A tyrosine, the second of an adjacent pair on a target loop, lay against CDR1 of the starting nanobody. The target was a DUF3601 domain-containing protein from Bacillota, possibly a single domain of it. All structures and binding changes described here were predicted by computation, and none was observed experimentally.

Target sequence: MTGPKKIGFWSDLKAENIGKQRGFLYNGHKYRVIKDFIDYDGTTHNKGEVWTFLAYSFNYYDNGLQWFITFDGDEEWSIPLFLDDMEQQDIDSHPEVYIEVYN

Starting nanobody: QVQLVETGGGLVQPGGSLRLSCTASGFDFSKFNMTWYRQAPGKQRELVAVINYNGSKANYTDSVRGRFTISRDNTKNMVYLQMNSLKPEDTAVYYCNVQGGRSWGQGTQVTVSS

Structure prediction before any mutation:
């Protein structure tokens, strides 16, 4: 996980590979981790972690995925995933196993 | 294949300037945001700057804001990093990449030393 940066550091940039909605992840909605997972940077996201989803980027040339999130609305973080990794592919394909809507 | 070639590094005194260049190929360059990263010995690679696909907006890590400028030339598939007011803390290998990219070039060494 990379950050913190000021809010909007990644999520306010426009490009074809950046979106505000991916699967059941919507801009401005809160989510809670319900099954531990490890991101591409080696950070463990434990059950009970809560954040607001802001945006994602996906690079289809090398399967790099990033979720842009905020814990507090003031700072932005990137959760990197790599879809060539089987577990991280499963996180993107079946996010309901790992995270749930919070509130 | 995504390919990235960084050039323009060197040895410079504190307060000096350098301009880094990055040639990118293997993807539709003008459709993607581009980033500069740096990695000092024994440290993790850190984000320095990001520029959106058409060059209209850029963001910087706090430690370089006001001193570094990222730019791009979509006609040449190039990204640049103008580094002014260089400090010893800026010493690192500098890498460019597509935002979210997992393929890396060799980087270019920047050394700021009196």
């Amino acid at each position: 996980m990379t950050g913190p940066k000021k809010i909007g550091f990644w999520s306010d940039l426009k490009a074809e590979n950046i979106g505000k909605q991916r699967g059941f992840l919507y801009n401005g909605h809160k989510y809670r981790v319900i099954k531990d997972f490890i991101d591409y940077d080696g950070t463990t996201h434990n059950k009970g972690e809560v954040w607001t989803f802001l945006a994602y980027s996906f690079n289809y040339y090398d399967n790099g995925l990033q979720w842009f999130i905020t814990f507090d609305g003031d700072e932005e973080w990137s959760i990197p995933l790599f879809l060539d990794d089987m577990e991280q592919q499963d996180i993107d394909s079946h996010p309901e196993v790992y995270i749930e809507v919070y509130n | 294949q995504v390919q990235l070639v960084e050039t323009g590094g060197g040895l410079v005194q504190p307060g000096g300037s350098l301009r880094l260049s990055c040639t990118a190929s293997g993807f539709d360059f003008s459709k993607f945001n581009m980033t500069w990263y740096r990695q000092a010995p024994g440290k993790q690679r850190e984000l320095v700057a990001v520029i959106n696909y058409n060059g209209s907006k850029a963001n910087y890590t706090d430690s370089v804001r006001g001193r570094f400028t990222i730019s791009r030339d979509n006609t040449k598939n190039m990204v640049y990093l103008q580094m002014n007011s260089l400090k010893p803390e800026d010493t690192a290998v500098y890498y460019c990449n597509v935002q979210g990219g997992r393929s890396w070039g060799q980087g270019t060494q920047v050394t700021v030393s009196s």

Residues were numbered sequentially along each chain, not by an antibody scheme. At the start, CDR1 met target E16, N17, Y60 and Y61, while CDR2 and the nearby framework covered target F9, W10 and L13 to A15. In CDR3, binder R102 reached among target Y40, G64 and F82. Every substitution below was made in the binder, on the best design so far, called the parent sequence.

## Round 1: positions 52 and 53

N52->D/Y53->L: predicted binding improved over the starting sequence. In CDR2, N52 had only grazed target L13 and K14, whereas D52 packed against L13. Y53 had rested on target K14 and A15. The smaller L53 kept K14 and formed a main-chain hydrogen bond with it, and binder K31 gained a similar bond with target E16.

Closer backbone pairing may have helped, though neither substitution was tested alone. The pair became part of the parent sequence.

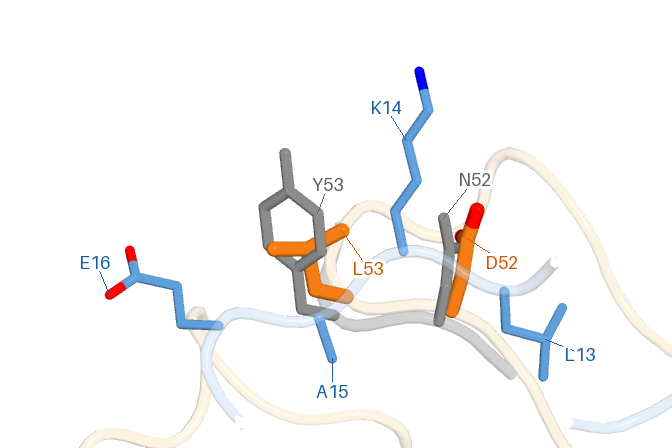
Y53->L and N52->D beside target L13, K14, A15 and E16, with old side chains in gray, new ones in orange and target residues in blue. The close-ups each come from a single predicted structure, whose polar contacts are dashed; the text counts only contacts that most of the models share.

## Round 2: positions 28 and 100

Carrying D28->E/G100->D, the binder was predicted to bind worse than the parent sequence. In CDR1, E28 kept the backbone bond to target Y61 and added side-chain bonds to Y60 and Y61. In CDR3, D100 packed on target G64 and Q66 and bonded to Q66, where glycine had made little contact.

However, binder R102 lost its hydrogen bond to the target L65 backbone, and binder S103 lost its bond to target D62. A carboxylate near the acidic D62 may have unsettled the loop. The pair was dropped.

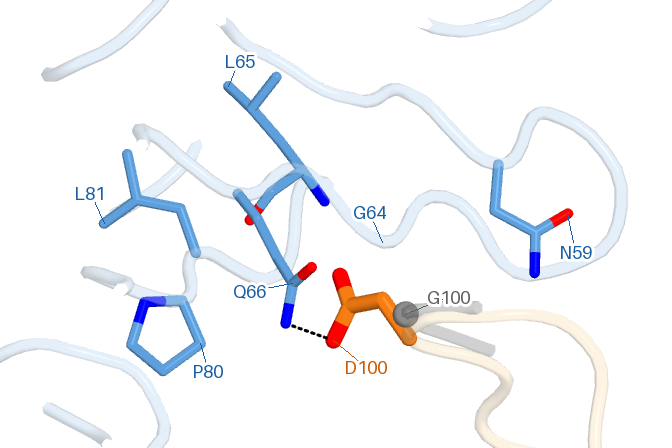
G100->D with target N59, G64, L65, Q66, P80 and L81.

## Round 3: positions 31 and 101

Introduced into the binder, K31->Y/G101->H gave a predicted affinity that was compromised. Y31 in CDR1 touched target E16 as lysine had, but without a complementary charge. H101 in CDR3 turned a faint contact into packing on target Y61 and D62 and a hydrogen bond to D62.

Binder D28 gained a bond to target Y60, but S103 again lost its backbone bond to target D62. Either the missing charge or the loss of a flexible glycine could have been responsible. Neither substitution was kept.

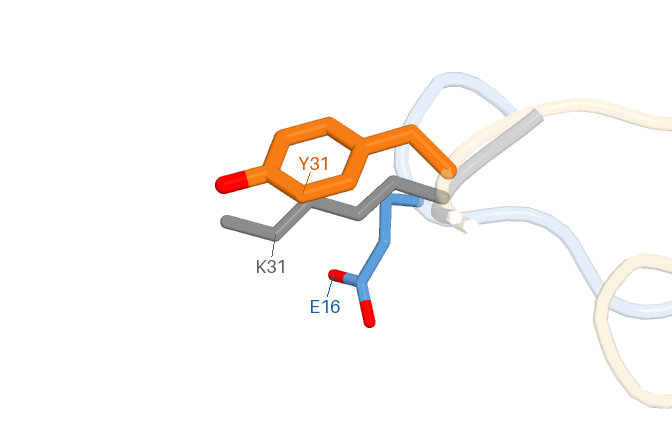
K31->Y next to target E16.

## Round 4: positions 33 and 101

In the modelled complex, N33->G/G101->S was an affinity-reducing change. N33 in CDR1 had lightly touched target L13 to A15 and I18, and glycine only brushed A15. S101 added a hydrogen bond to target D62.

Meanwhile, binder D28 and F32 lost their hold on target Y61, and binder K57 left target L13. This suggested that a more flexible CDR1 had shifted, although S101 could also have contributed. The parent sequence stood.

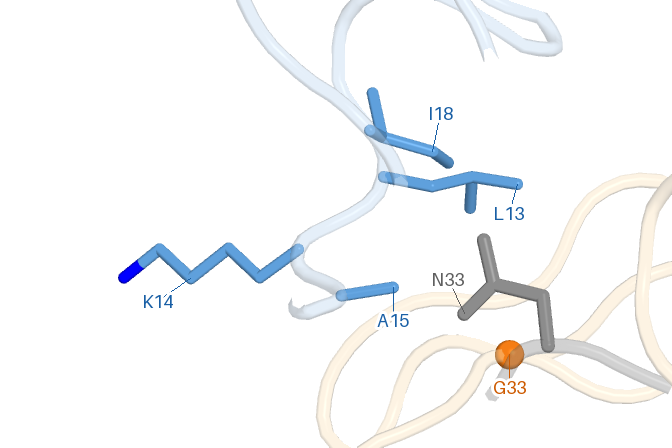
N33->G near target L13, K14, A15 and I18.

## Round 5: positions 32 and 52

F32->Y/D52->N greatly worsened predicted binding. Y32 packed on target N17 and Y61 just as phenylalanine had, and N52 stayed on target L13. The only contact lost was the bond from binder R102 to the target L65 backbone, away from both substitutions. The local contacts did not explain so large a drop, and the variant was set aside.

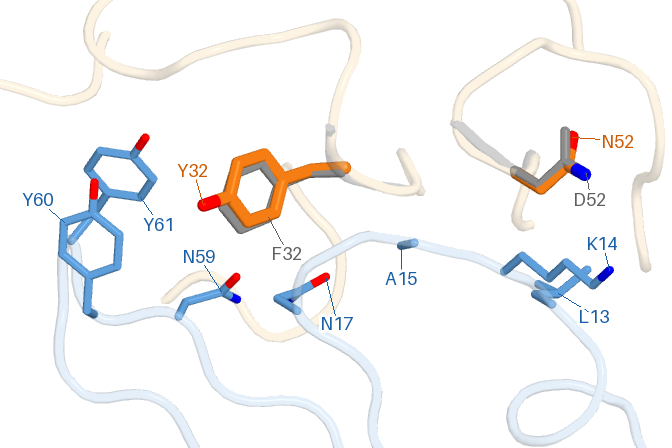
F32->Y and D52->N with target L13, K14, A15, N17, N59, Y60 and Y61.

## Round 6: positions 26 and 100

The binder bearing G26->K/G100->R underperformed the parent sequence by a wide margin in the prediction. G26 in CDR1 had skimmed target Y61, and lysine found no stable partner. R100 reached much farther than glycine, forming a salt bridge with target D41, bonding to T2 and packing on Q66 and P80.

Binder Q99 also gained contact with target Q66, but R102 lost target G64 and L65, and D28 lost its bond to target Y61. The long arginine probably made its new contacts at the expense of established ones. The pair was discarded.

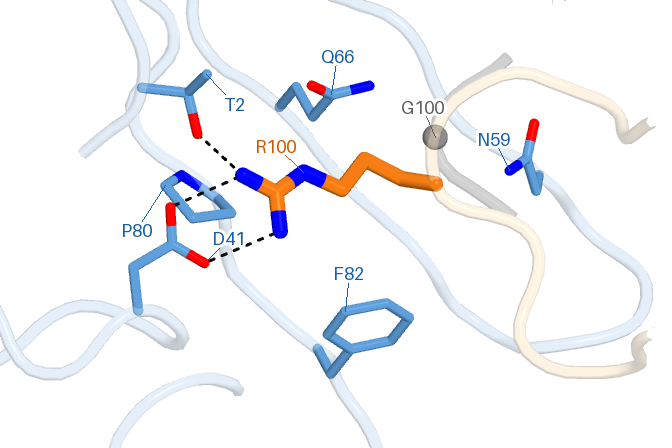
G100->R among target T2, D41, N59, Q66, P80 and F82.

## Round 7: positions 53 and 100

L53->Y/G100->S: computed binding improved over the parent sequence. The restored Y53 covered target K14 and A15 again, giving up the main-chain bond to K14. Where glycine had hardly touched, S100 hydrogen-bonded to target Q66 and to both the side chain and backbone of S57, and packed on these residues and G64.

Binder Q99 also settled on target S57. Packing of binder D52 on target L13 and of R102 on target D62 was lost, but R102 kept its hydrogen bonds. A small hydroxyl seemed to suit this polar strand surface without crowding the loop. Both substitutions were carried forward.

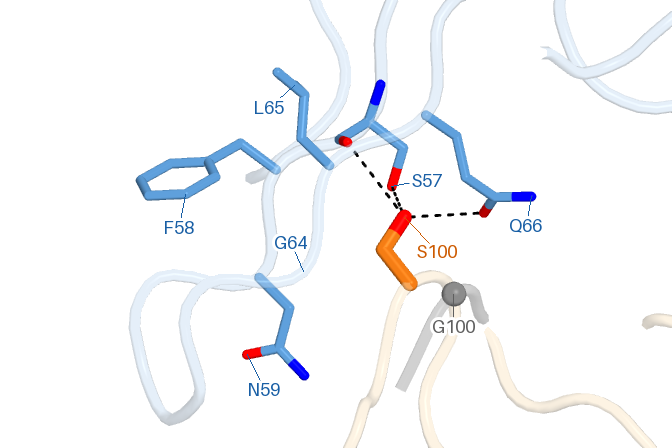
G100->S against target S57, F58, N59, G64, L65 and Q66.

## Round 8: positions 28, 32 and 100

Carrying D28->T/F32->Y/S100->G, the binder was expected to bind far worse than the parent sequence. T28 kept the backbone bond to target Y61 and added a side-chain bond. Y32 retained target N17 and Y61 but not Y60.

G100 gave up the serine's bonds to target S57 and Q66, and binder Q99 left S57. Both residues made backbone bonds to target N59 instead, which apparently did not compensate. The parent sequence was retained.

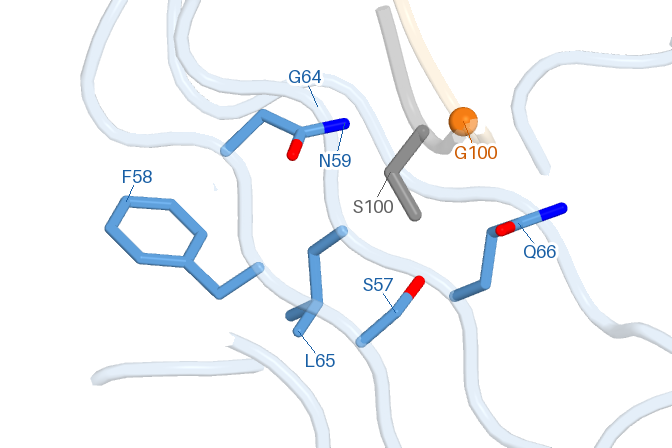
S100->G with target S57, F58, N59, G64, L65 and Q66.

## Round 9: positions 32, 33 and 52

F32->L/N33->I/D52->L gave a predicted affinity that was severely compromised. F32 had packed on target N17, Y60 and Y61, while N33 and D52 had lain loosely near target L13 and K14. The variant could not be placed reliably on the target, so its contacts were unknown. Replacing an aromatic ring and polar residues with branched aliphatic ones may have spoiled the fit. None was kept.

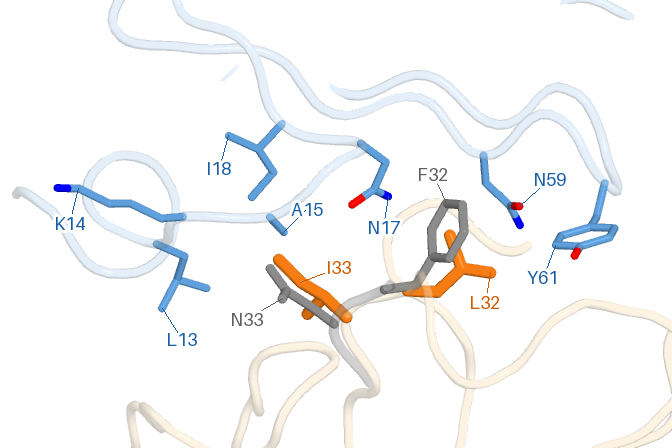
F32->L and N33->I with target L13, K14, A15, N17, I18, N59 and Y61.

## Round 10: positions 57, 59 and 102

K57->H/N59->R/R102->H was modelled as a strongly affinity-reducing change. In CDR2, H57 drew back from target L13. R59 packed on target F9 and L13 but lost the asparagine's hydrogen bond to the F9 backbone.

H102 still sat among target Y40, G64 and F82, but no longer bonded to the backbone of L65 and L81, presumably because it was too short. Packing seemed a poor replacement for these bonds, though the blame could not be divided. The variant was dropped.

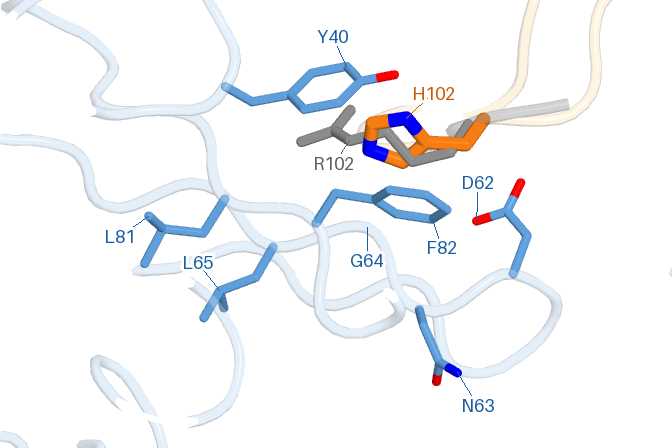
R102->H among target Y40, D62, N63, G64, L65, L81 and F82.

## Round 11: positions 33 and 53

N33->F/Y53->F worsened predicted binding. F33 packed broadly on target L13, A15, N17, I18 and S57, where asparagine had made only light contact. F53 kept target K14 and A15 and added a main-chain bond to K14.

Binder S100, however, lost its hydrogen bonds to target S57, and binder Q99 moved from S57 to Q66. The ring at position 33 appeared to compete with CDR3 for the same spot. The parent sequence was unchanged.

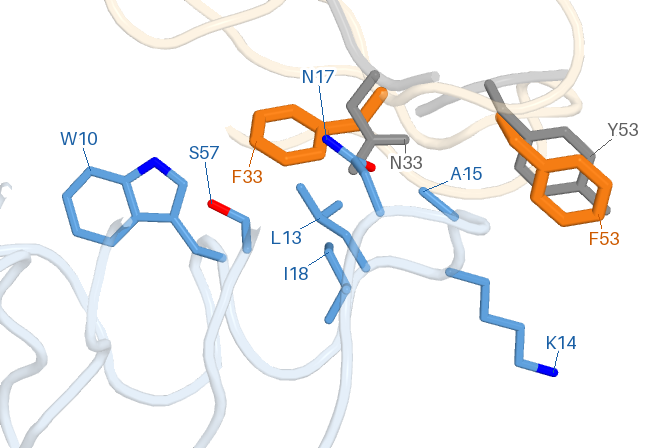
N33->F and Y53->F with target W10, L13, K14, A15, N17, I18 and S57.

## Round 12: positions 28 and 100

The binder bearing D28->T/S100->G fell far below the parent sequence in the prediction. T28 held the same backbone bond to target Y61 as aspartate. G100 made only faint contacts in place of the serine's network, and binder Q99 again left target S57.

The large loss in round 8 therefore had not required F32->Y. The contacts pointed to the missing serine, although D28->T was present both times. The pair was not adopted.

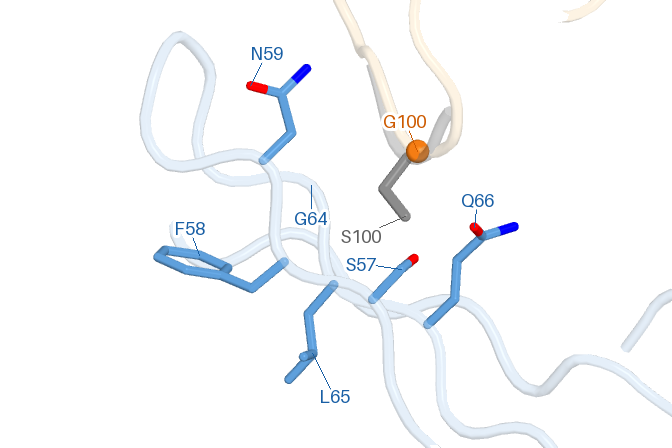
S100->G beside target S57, F58, N59, G64, L65 and Q66.

## Round 13: positions 32, 52 and 54

F32->Y/D52->Q/N54->D: predicted binding improved over the parent sequence. Y32 kept target N17 and Y61 and released Y60. D52 had been only weakly engaged, whereas the longer Q52 packed on target K14 and hydrogen-bonded to its backbone. Position 54 in CDR2 had no lasting contact before or after, and binder K31 lost its main-chain bond with target E16.

The extra reach of glutamine was the most visible explanation, but it was not isolated. All three substitutions entered the parent sequence.

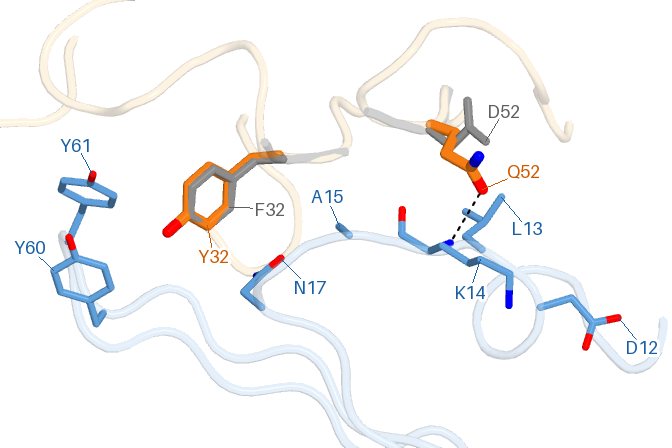
F32->Y and D52->Q with target D12, L13, K14, A15, N17, Y60 and Y61.

## Round 14: positions 102 and 103

Carrying R102->K/S103->N, the binder was predicted to bind much worse than the parent sequence. N103 reproduced the serine's bonds to target D62. K102 kept the backbone bond to D62 and the packing on F82, but lost target Y40 and G64 and the bonds to L65 and L81.

As lysine preserved the charge, the pocket probably needed the flat, multiply donating guanidinium group of arginine, in line with round 10. The pair was discarded.

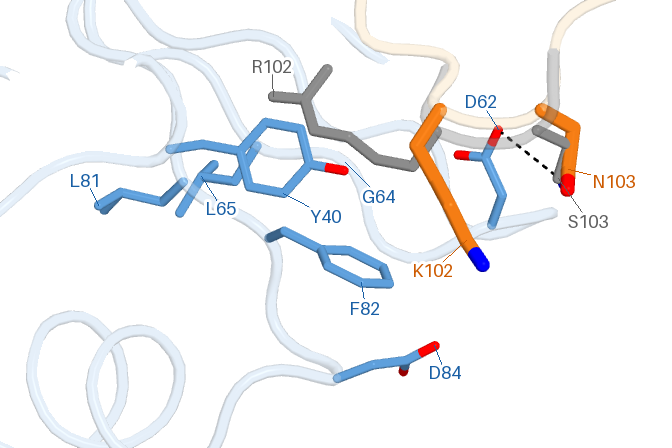
R102->K and S103->N with target Y40, D62, G64, L65, L81, F82 and D84.

## Round 15: positions 28 and 100

Introduced into the binder, D28->Q/S100->R sharply reduced the computed affinity. Q28 lost the bond to target Y61. R100 bonded to target T2 and packed on Q66, but gave up the serine's hydrogen bonds to S57 and Q66. As in round 6, binder R102 lost target G64 and L65, again suggesting that arginine at position 100 displaced the loop. Neither substitution was kept.

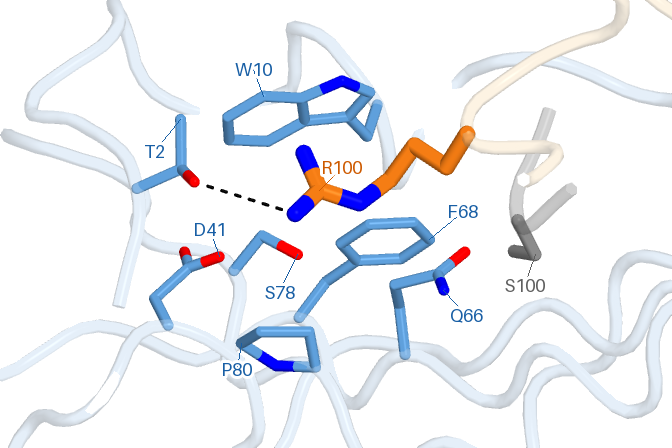
S100->R among target T2, W10, D41, Q66, F68, S78 and P80.

## Round 16: positions 32 and 57

In the modelled complex, Y32->F/K57->E was an affinity-neutral change. F32 regained target Y60 alongside N17 and Y61, while E57 largely lost the lysine's packing on target L13. Either both substitutions mattered little or their effects cancelled. The parent sequence stayed, with Y32 and K57.

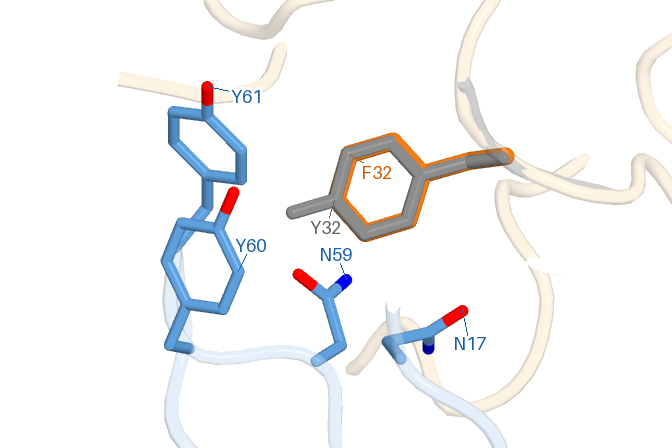
Y32->F with target N17, N59, Y60 and Y61.

## Round 17: positions 28 and 98

D28->K/V98->A worsened predicted binding. K28 lost the backbone bond to target Y61. In CDR3, V98 had only brushed target N59, and alanine lightly touched N59 and Y61.

Binder Y32 and Q99 gained contacts with target N59, while binder S103 lost its side-chain bond to target D62. The lost hydrogen bonds may have outweighed the gains. The pair was dropped.

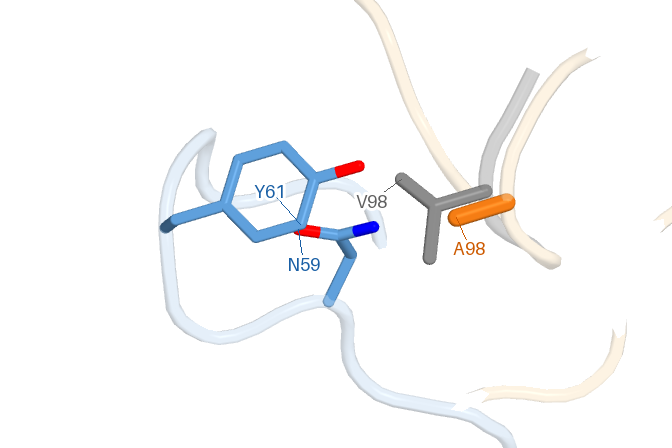
V98->A near target N59 and Y61.

## The final design

The best design was the one from round 13, which was predicted to bind far better than the start, with a confidently modelled interface. Its net substitutions were F32->Y/N52->Q/N54->D/G100->S.

Final sequence: QVQLVETGGGLVQPGGSLRLSCTASGFDFSKYNMTWYRQAPGKQRELVAVIQYDGSKANYTDSVRGRFTISRDNTKNMVYLQMNSLKPEDTAVYYCNVQSGRSWGQGTQVTVSS

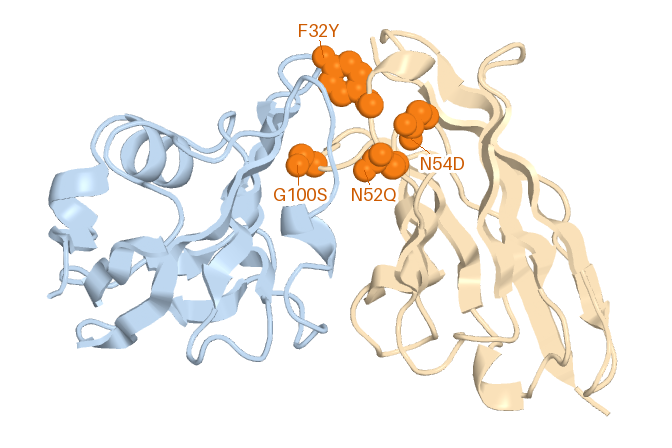
The whole final complex, with the target in pale blue, the binder in pale orange and the side chains that differ from the start as orange spheres.

## What the predictions favored

In CDR3, the predictions favored arginine at binder position 102, packed among target Y40, G64 and F82 and bonded to the L65 and L81 backbone. They favored a small hydroxyl at position 100 to bridge target S57 and Q66. Glycine remained at 101, and S103 held target D62.

In CDR1, they favored D28 and an aromatic ring at 32 against target Y61, with K31 opposite target E16. In CDR2, the best design used a long amide at 52 to reach the target K14 backbone, and tyrosine at 53 over K14 and A15. Binder L47, V50 and N59 covered the hydrophobic patch of target F9, W10 and L13, with N59 also bonding to the F9 backbone.

The predictions disfavored variants with charged residues at 100, histidine or lysine at 102, or glycine or bulky hydrophobic residues at 33, as well as every variant that replaced D28 or G101. Because substitutions always came in groups, these single-position preferences remained inferences. Added contacts generally did not improve predicted binding when they came with the loss of CDR3's existing hydrogen bonds.